The target is an N-acetyltransferase domain-containing protein from Acidobacteriota: MSSMSAIAYRQACKSDIPAMARLRSLEWGEENYWRNRIDGYMDCKFHPQHGLKQRVVFVAVQTNFMVGFVAGHLTRRNDCDGELEWINVIPSRRGSGVALELLRRLAEWFAEHGARRICVDVDPANTAARRFYTKHGAGDLNRHWLVWDDISVVLAS

The starting binder is a nanobody: EVQLVESGGGLVRAGGSLRLSCAASLRDDFYGYYYAGWFRQDPGKEREFVAAIKVYKGSTSYPDSVKGRFTISKDNARNAVYLQMNNLKPEDTAVYYCAVSDHHSFDVDDIDYWGQGTQVTVSS

The site combines the target's helix residues Tyr33 and Arg37, strand residues Glu83, Glu85, Asp121 and Trp145, and loops that include Trp28 to Glu30, His47 to His50, Arg77 and His144. Numbering runs sequentially along each chain, without an antibody scheme. Every structure and binding outcome here is a computed prediction, not a measurement.

## Mutant 1: Y56H

Problem: The starting design has no reliable pose, so the contacts of its CDR2 residue Tyr56 are unknown. What happens to predicted binding if we go with Y56H?

Solution: Nothing really; it is roughly unchanged, and Tyr56 stays. The histidine rests against the target's Trp28 and Tyr33, to no evident benefit.

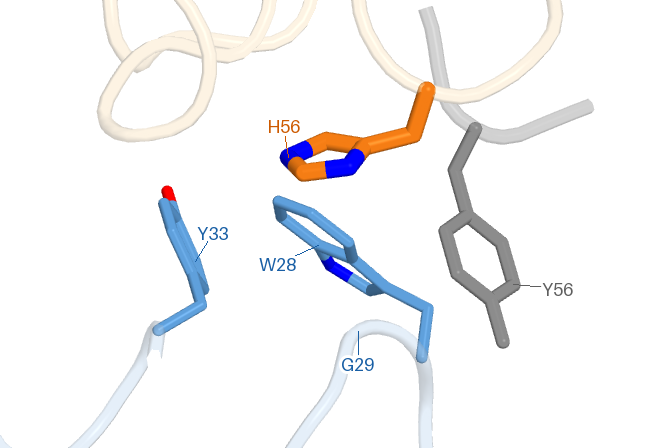
Y56H is shown with the old side chain in gray, the new one in orange, and target Trp28, Gly29 and Tyr33 in blue. Each close-up shows one of several predicted models, with close polar atoms joined by dashes; the discussion ignores those that don't recur across predictions.

## Mutant 2: H103R

Problem: The binder's His103, in CDR3, likewise has no known partners. Does H103R leave predicted binding intact?

Solution: Yes, and it improves it, making this the best design so far. Arg103 forms salt bridges with the target's Glu83 and Glu85 and lies against its Arg77, Asp121 and Trp145. A long, positive side chain probably suits this acidic pair well enough to offset the nearby target Arg37 and Arg77.

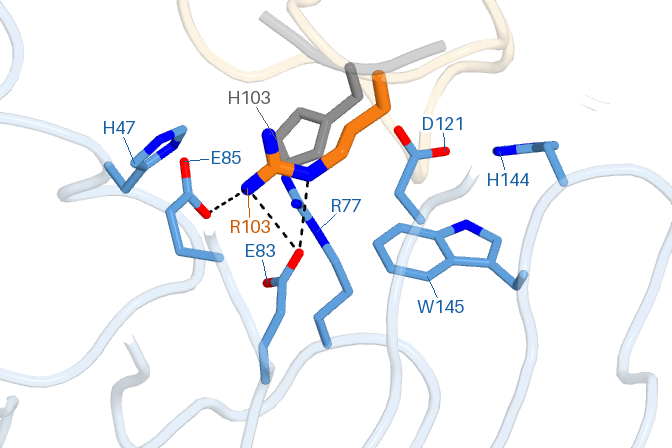
H103R is shown among target residues including Arg77, Glu83, Glu85, Asp121 and Trp145.

## Mutant 3: S105G

Problem: The binder's Ser105, also in CDR3, sits against the target's His144. Is predicted binding lower or higher after S105G?

Solution: Much higher, and the mutation is carried forward. Gly105 only grazes His144, while the binder's Asp109 and Asp110 gain backbone hydrogen bonds to the target's Arg77. Glycine's small size or backbone freedom may let the loop settle more closely.

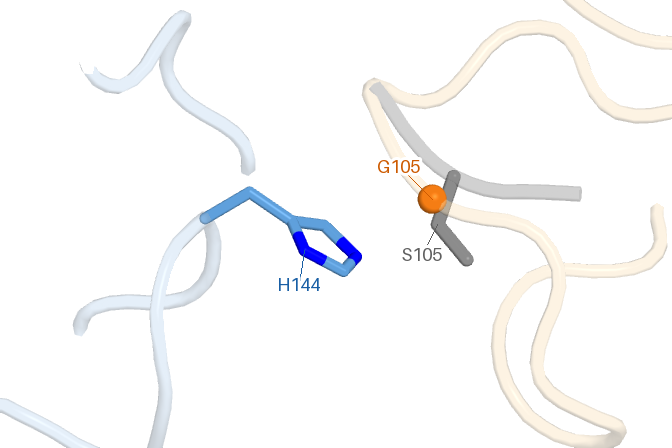
S105G is shown beside target His144.

## Mutant 4: D110I

Problem: In CDR3, Asp110 leans on the target's His144 and hydrogen bonds to it, to target Trp145 and, through the backbone, to target Arg77. What happens to predicted binding with D110I?

Solution: It gets far weaker, so Asp110 stays. Isoleucine still meets His144 but makes none of those bonds. The pose shifts: binder Tyr34 reaches target Gly29 and Glu30, while binder Arg103 and His104 lose contacts. The aspartate's bonds probably hold the loop in place.

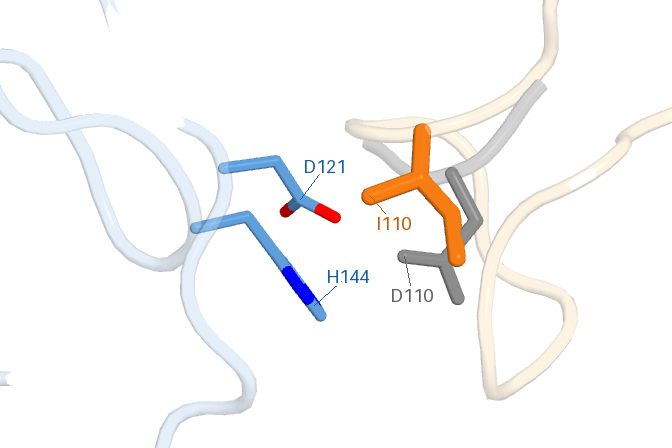
D110I is shown with target Asp121 and His144, the earlier binder overlaid on the mutant's pose.

## Mutant 5: V108P

Problem: Val108 in CDR3 just brushes the target's His50. Does V108P leave predicted binding intact?

Solution: Yes, essentially untouched, and Val108 is kept. Proline finds no lasting contact with the target, suggesting a peripheral position that can accept a rigid ring.

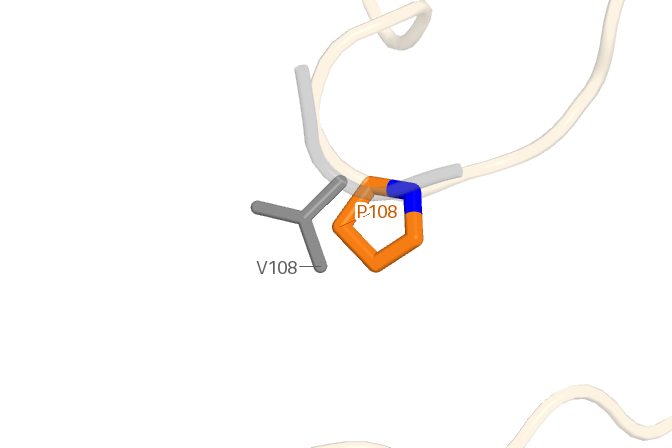
V108P is shown with no target residue near enough to draw.

## Mutant 6: D110K

Problem: The binder's Asp110 hydrogen bonds to the target's Arg77, His144 and Trp145. Is predicted binding lower or higher after D110K?

Solution: Far lower, and the mutant is set aside. No reliable pose emerges, so there are no contacts to read. Plausibly, the long, positive lysine cannot replace a short hydrogen bond acceptor and is unwelcome near Arg77.

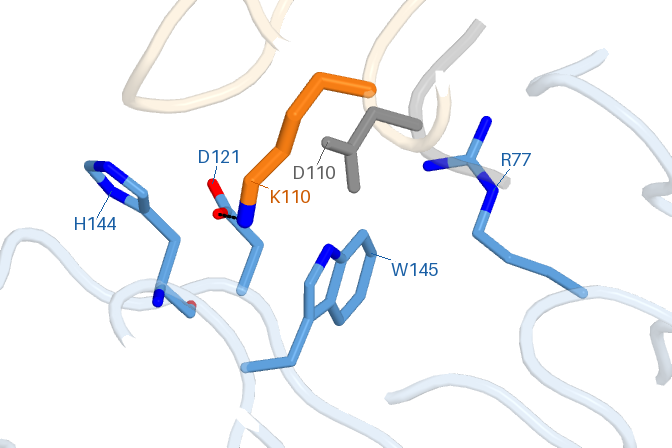
D110K is shown with target Arg77, Asp121, His144 and Trp145.

## Mutant 7: D110Y

Problem: The binder's Asp110 again starts out bonded to those three target residues. What happens to predicted binding if we choose D110Y?

Solution: It weakens greatly, and Asp110 remains. Tyrosine lies against the target's His144 without the hydrogen bonds. The pose moves, and backbone bonds from binder Asp109 to target Arg77 and from binder Asp112 to target Gln49 disappear. Bulk apparently cannot substitute for aspartate's compact polar fit.

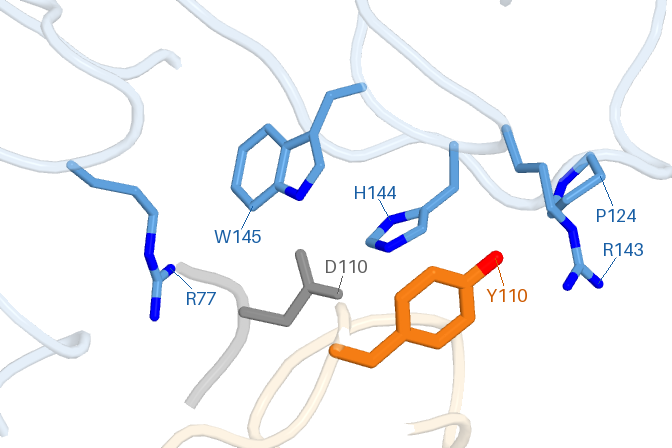
D110Y is shown with target Arg77, Pro124, Arg143, His144 and Trp145.

## Mutant 8: Y113H

Problem: Tyr113, at the end of CDR3, contacts the target's His47 and Pro48 and hydrogen bonds to the His47 backbone. Does Y113H leave predicted binding intact?

Solution: Yes, it is about the same, and Tyr113 stays. Histidine only skims the target's His47 and Gln49, so the tyrosine's contacts seem to contribute little.

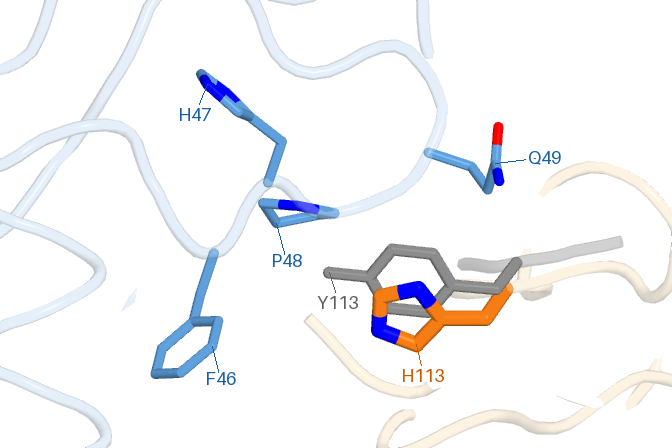
Y113H is shown with target Phe46, His47, Pro48 and Gln49.

## Mutant 9: G105F

Problem: The binder's Gly105 makes only faint contact with the target's His144. Is predicted binding lower or higher after G105F?

Solution: Much lower, so glycine is retained. The mutant cannot be placed on the target with confidence. A large ring may crowd His144, or the loop may need a shape that glycine permits.

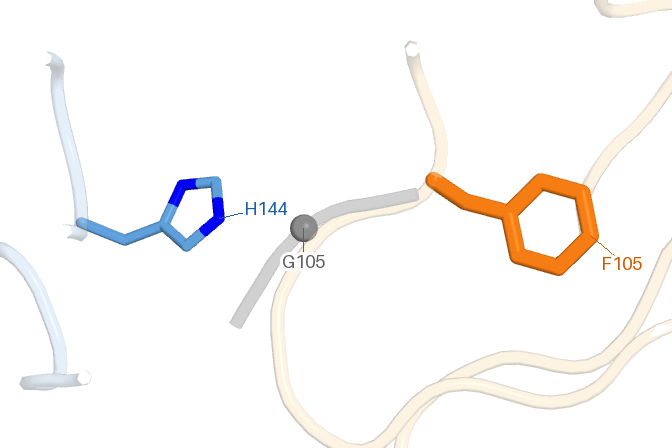
G105F is shown beside target His144, the mutant overlaid on the earlier design's pose.

## Mutant 10: D102S

Problem: Asp102 in CDR3 forms a salt bridge with the target's Arg37 but sits near the similarly charged target Glu85. What happens to predicted binding with D102S?

Solution: Very little, and the mutation is not adopted. Serine loses the bridge and only grazes the target's Asp121. Removing an attraction and a repulsion together may roughly cancel out.

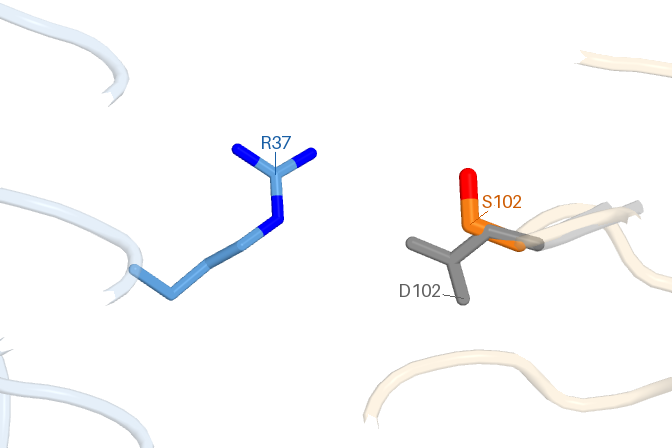
D102S is shown beside target Arg37.

## Mutant 11: D102E

Problem: The binder's Asp102 still pairs with target Arg37, close to target Glu85. Does D102E leave predicted binding intact?

Solution: Yes, and it strengthens it; this becomes the best design so far. Glu102 has the same bridge and the same acidic neighbor, so its own contacts do not explain the gain. However, Tyr31 in CDR1 now nestles against the target's Trp28 and Tyr33 and hydrogen bonds to the backbone of target Glu30. The longer side chain may allow that adjustment.

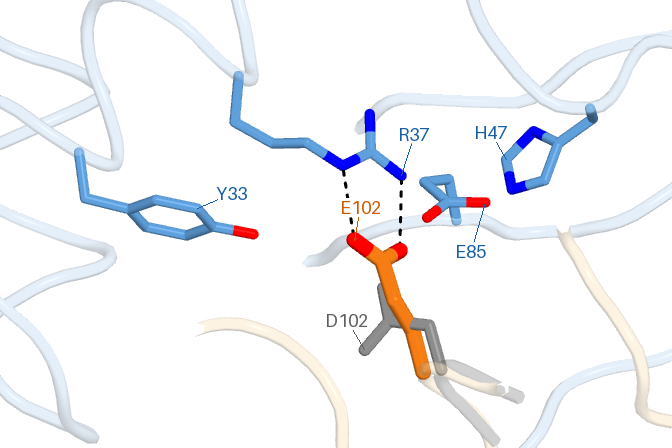
D102E is shown with target Tyr33, Arg37, His47 and Glu85.

## Mutant 12: G105Q

Problem: The binder's Gly105 scarcely reaches the target's His144. Is predicted binding lower or higher after G105Q?

Solution: Far lower, and Gly105 stays. Glutamine makes fuller contact with His144, but binder His104 loses touch with target Pro124. Serine, phenylalanine and glutamine all trail glycine, suggesting that a side chain here disturbs how the loop sits.

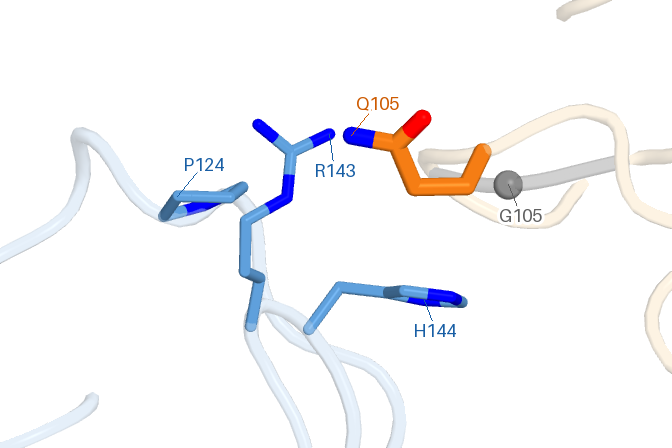
G105Q is shown with target Pro124, Arg143 and His144.

## Mutant 13: Y113F

Problem: In the best design so far, Tyr113 rests on the target's Pro48. What happens to predicted binding if we go with Y113F?

Solution: It is roughly unchanged, so tyrosine remains. Phenylalanine rests on target His47 instead, and binder Arg27 gains packing and a hydrogen bond with target Tyr33. As with histidine here, the hydroxyl appears dispensable.

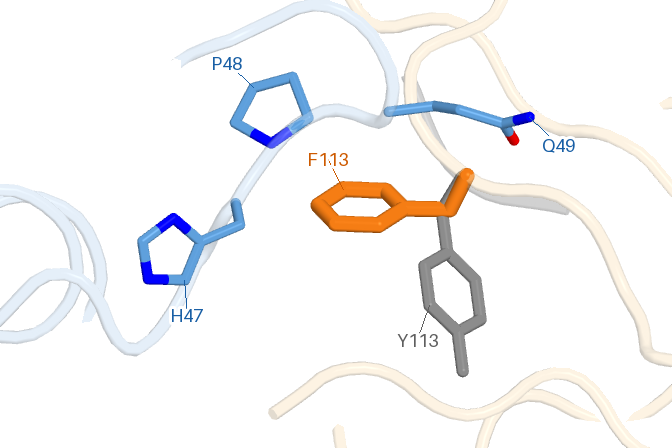
Y113F is shown with target His47, Pro48 and Gln49.

## Mutant 14: I111T

Problem: Ile111 in CDR3 hydrogen bonds through its backbone to the target's His50. Does I111T leave predicted binding intact?

Solution: Yes, essentially as it was, and Ile111 is kept. Threonine makes the same bond, which presumably depends little on the side chain.

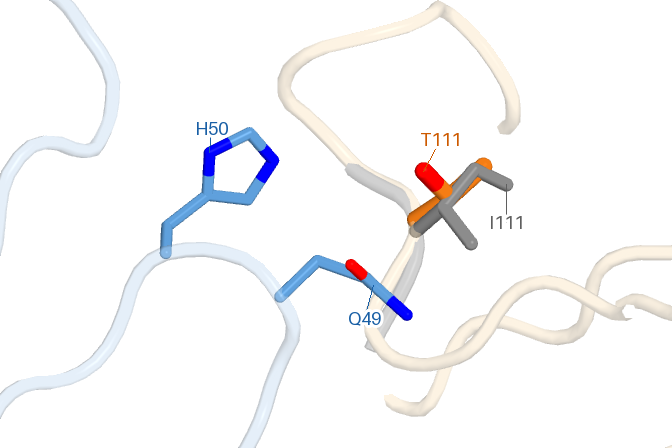
I111T is shown with target Gln49 and His50.

## Mutant 15: V108Q

Problem: The binder's Val108 lightly touches the target's His50. Is predicted binding lower or higher after V108Q?

Solution: Neither; it is essentially the same, and valine stays. Glutamine also just brushes His50, while binder Tyr113 picks up target Phe46. Like proline, glutamine is probably tolerated because this side chain hardly engages the target.

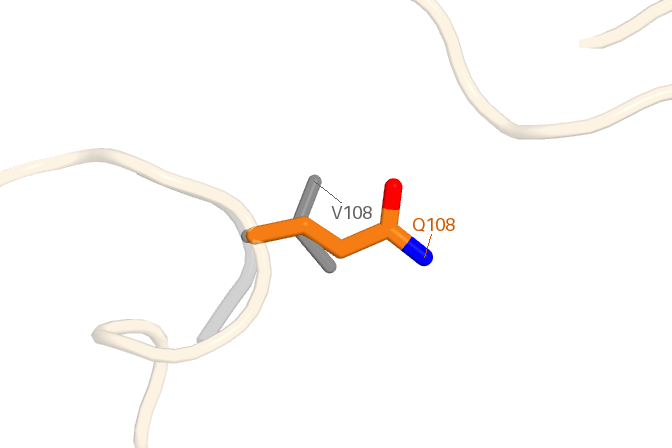
V108Q is shown with no target residue within drawing range.

## Mutant 16: D112N

Problem: Asp112 in CDR3 forms a salt bridge with the target's Arg77, and both touches and hydrogen bonds to its His47. What happens to predicted binding with D112N?

Solution: It gets weaker, so Asp112 remains. Asparagine instead contacts target Pro48 and bonds backbone to backbone with target Gln49. The binder's Val108 and Trp114 also gain bonds to Gln49, but its Tyr31 loses packing with target Trp28, and its Arg103 with target Arg77. The lost salt bridge probably matters more than the new neutral bonds.

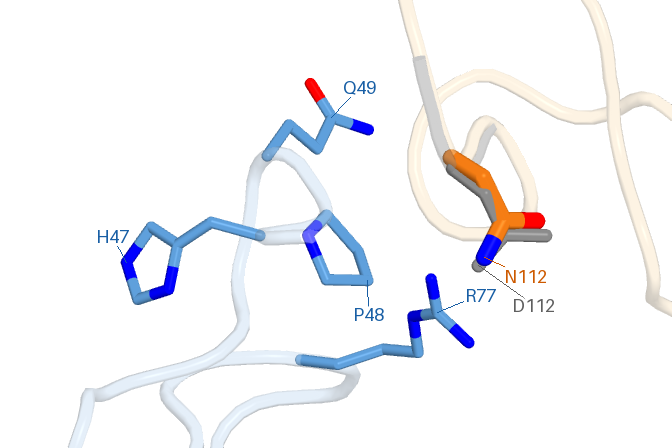
D112N is shown with target His47, Pro48, Gln49 and Arg77.

## What this target wants

The overall best design carries D102E, H103R and S105G, has a confidently modeled interface, and is predicted to bind far better than the start: EVQLVESGGGLVRAGGSLRLSCAASLRDDFYGYYYAGWFRQDPGKEREFVAAIKVYKGSTSYPDSVKGRFTISKDNARNAVYLQMNNLKPEDTAVYYCAVSERHGFDVDDIDYWGQGTQVTVSS

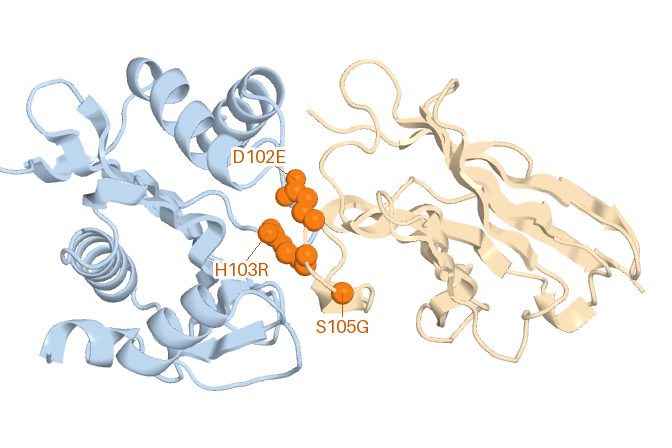
The final complex is shown with the target in pale blue, the binder in pale orange, and the side chains changed from the start as orange spheres.

The predictions favor an interface carried by CDR3, with charges matched to their local partners. On the binder, that means arginine at 103 for the target's Glu83 and Glu85, aspartate at 110 for its His144 and Trp145, and aspartate at 112 for its Arg77 and His47. Glycine is strongly favored at binder position 105, and glutamate is preferred at 102, facing target Arg37. The binder's His104 lies along target Asp121 to Pro124, and its Tyr31 meets target Trp28 and Tyr33, though neither is tested by mutation.

Binder positions 108, 111 and 113 accept the substitutions tried, without predicted gain. The predictions argue against adding a side chain at 105, putting a hydrophobic, aromatic or positive residue at 110, or neutralizing 112, even when new contacts appear in exchange.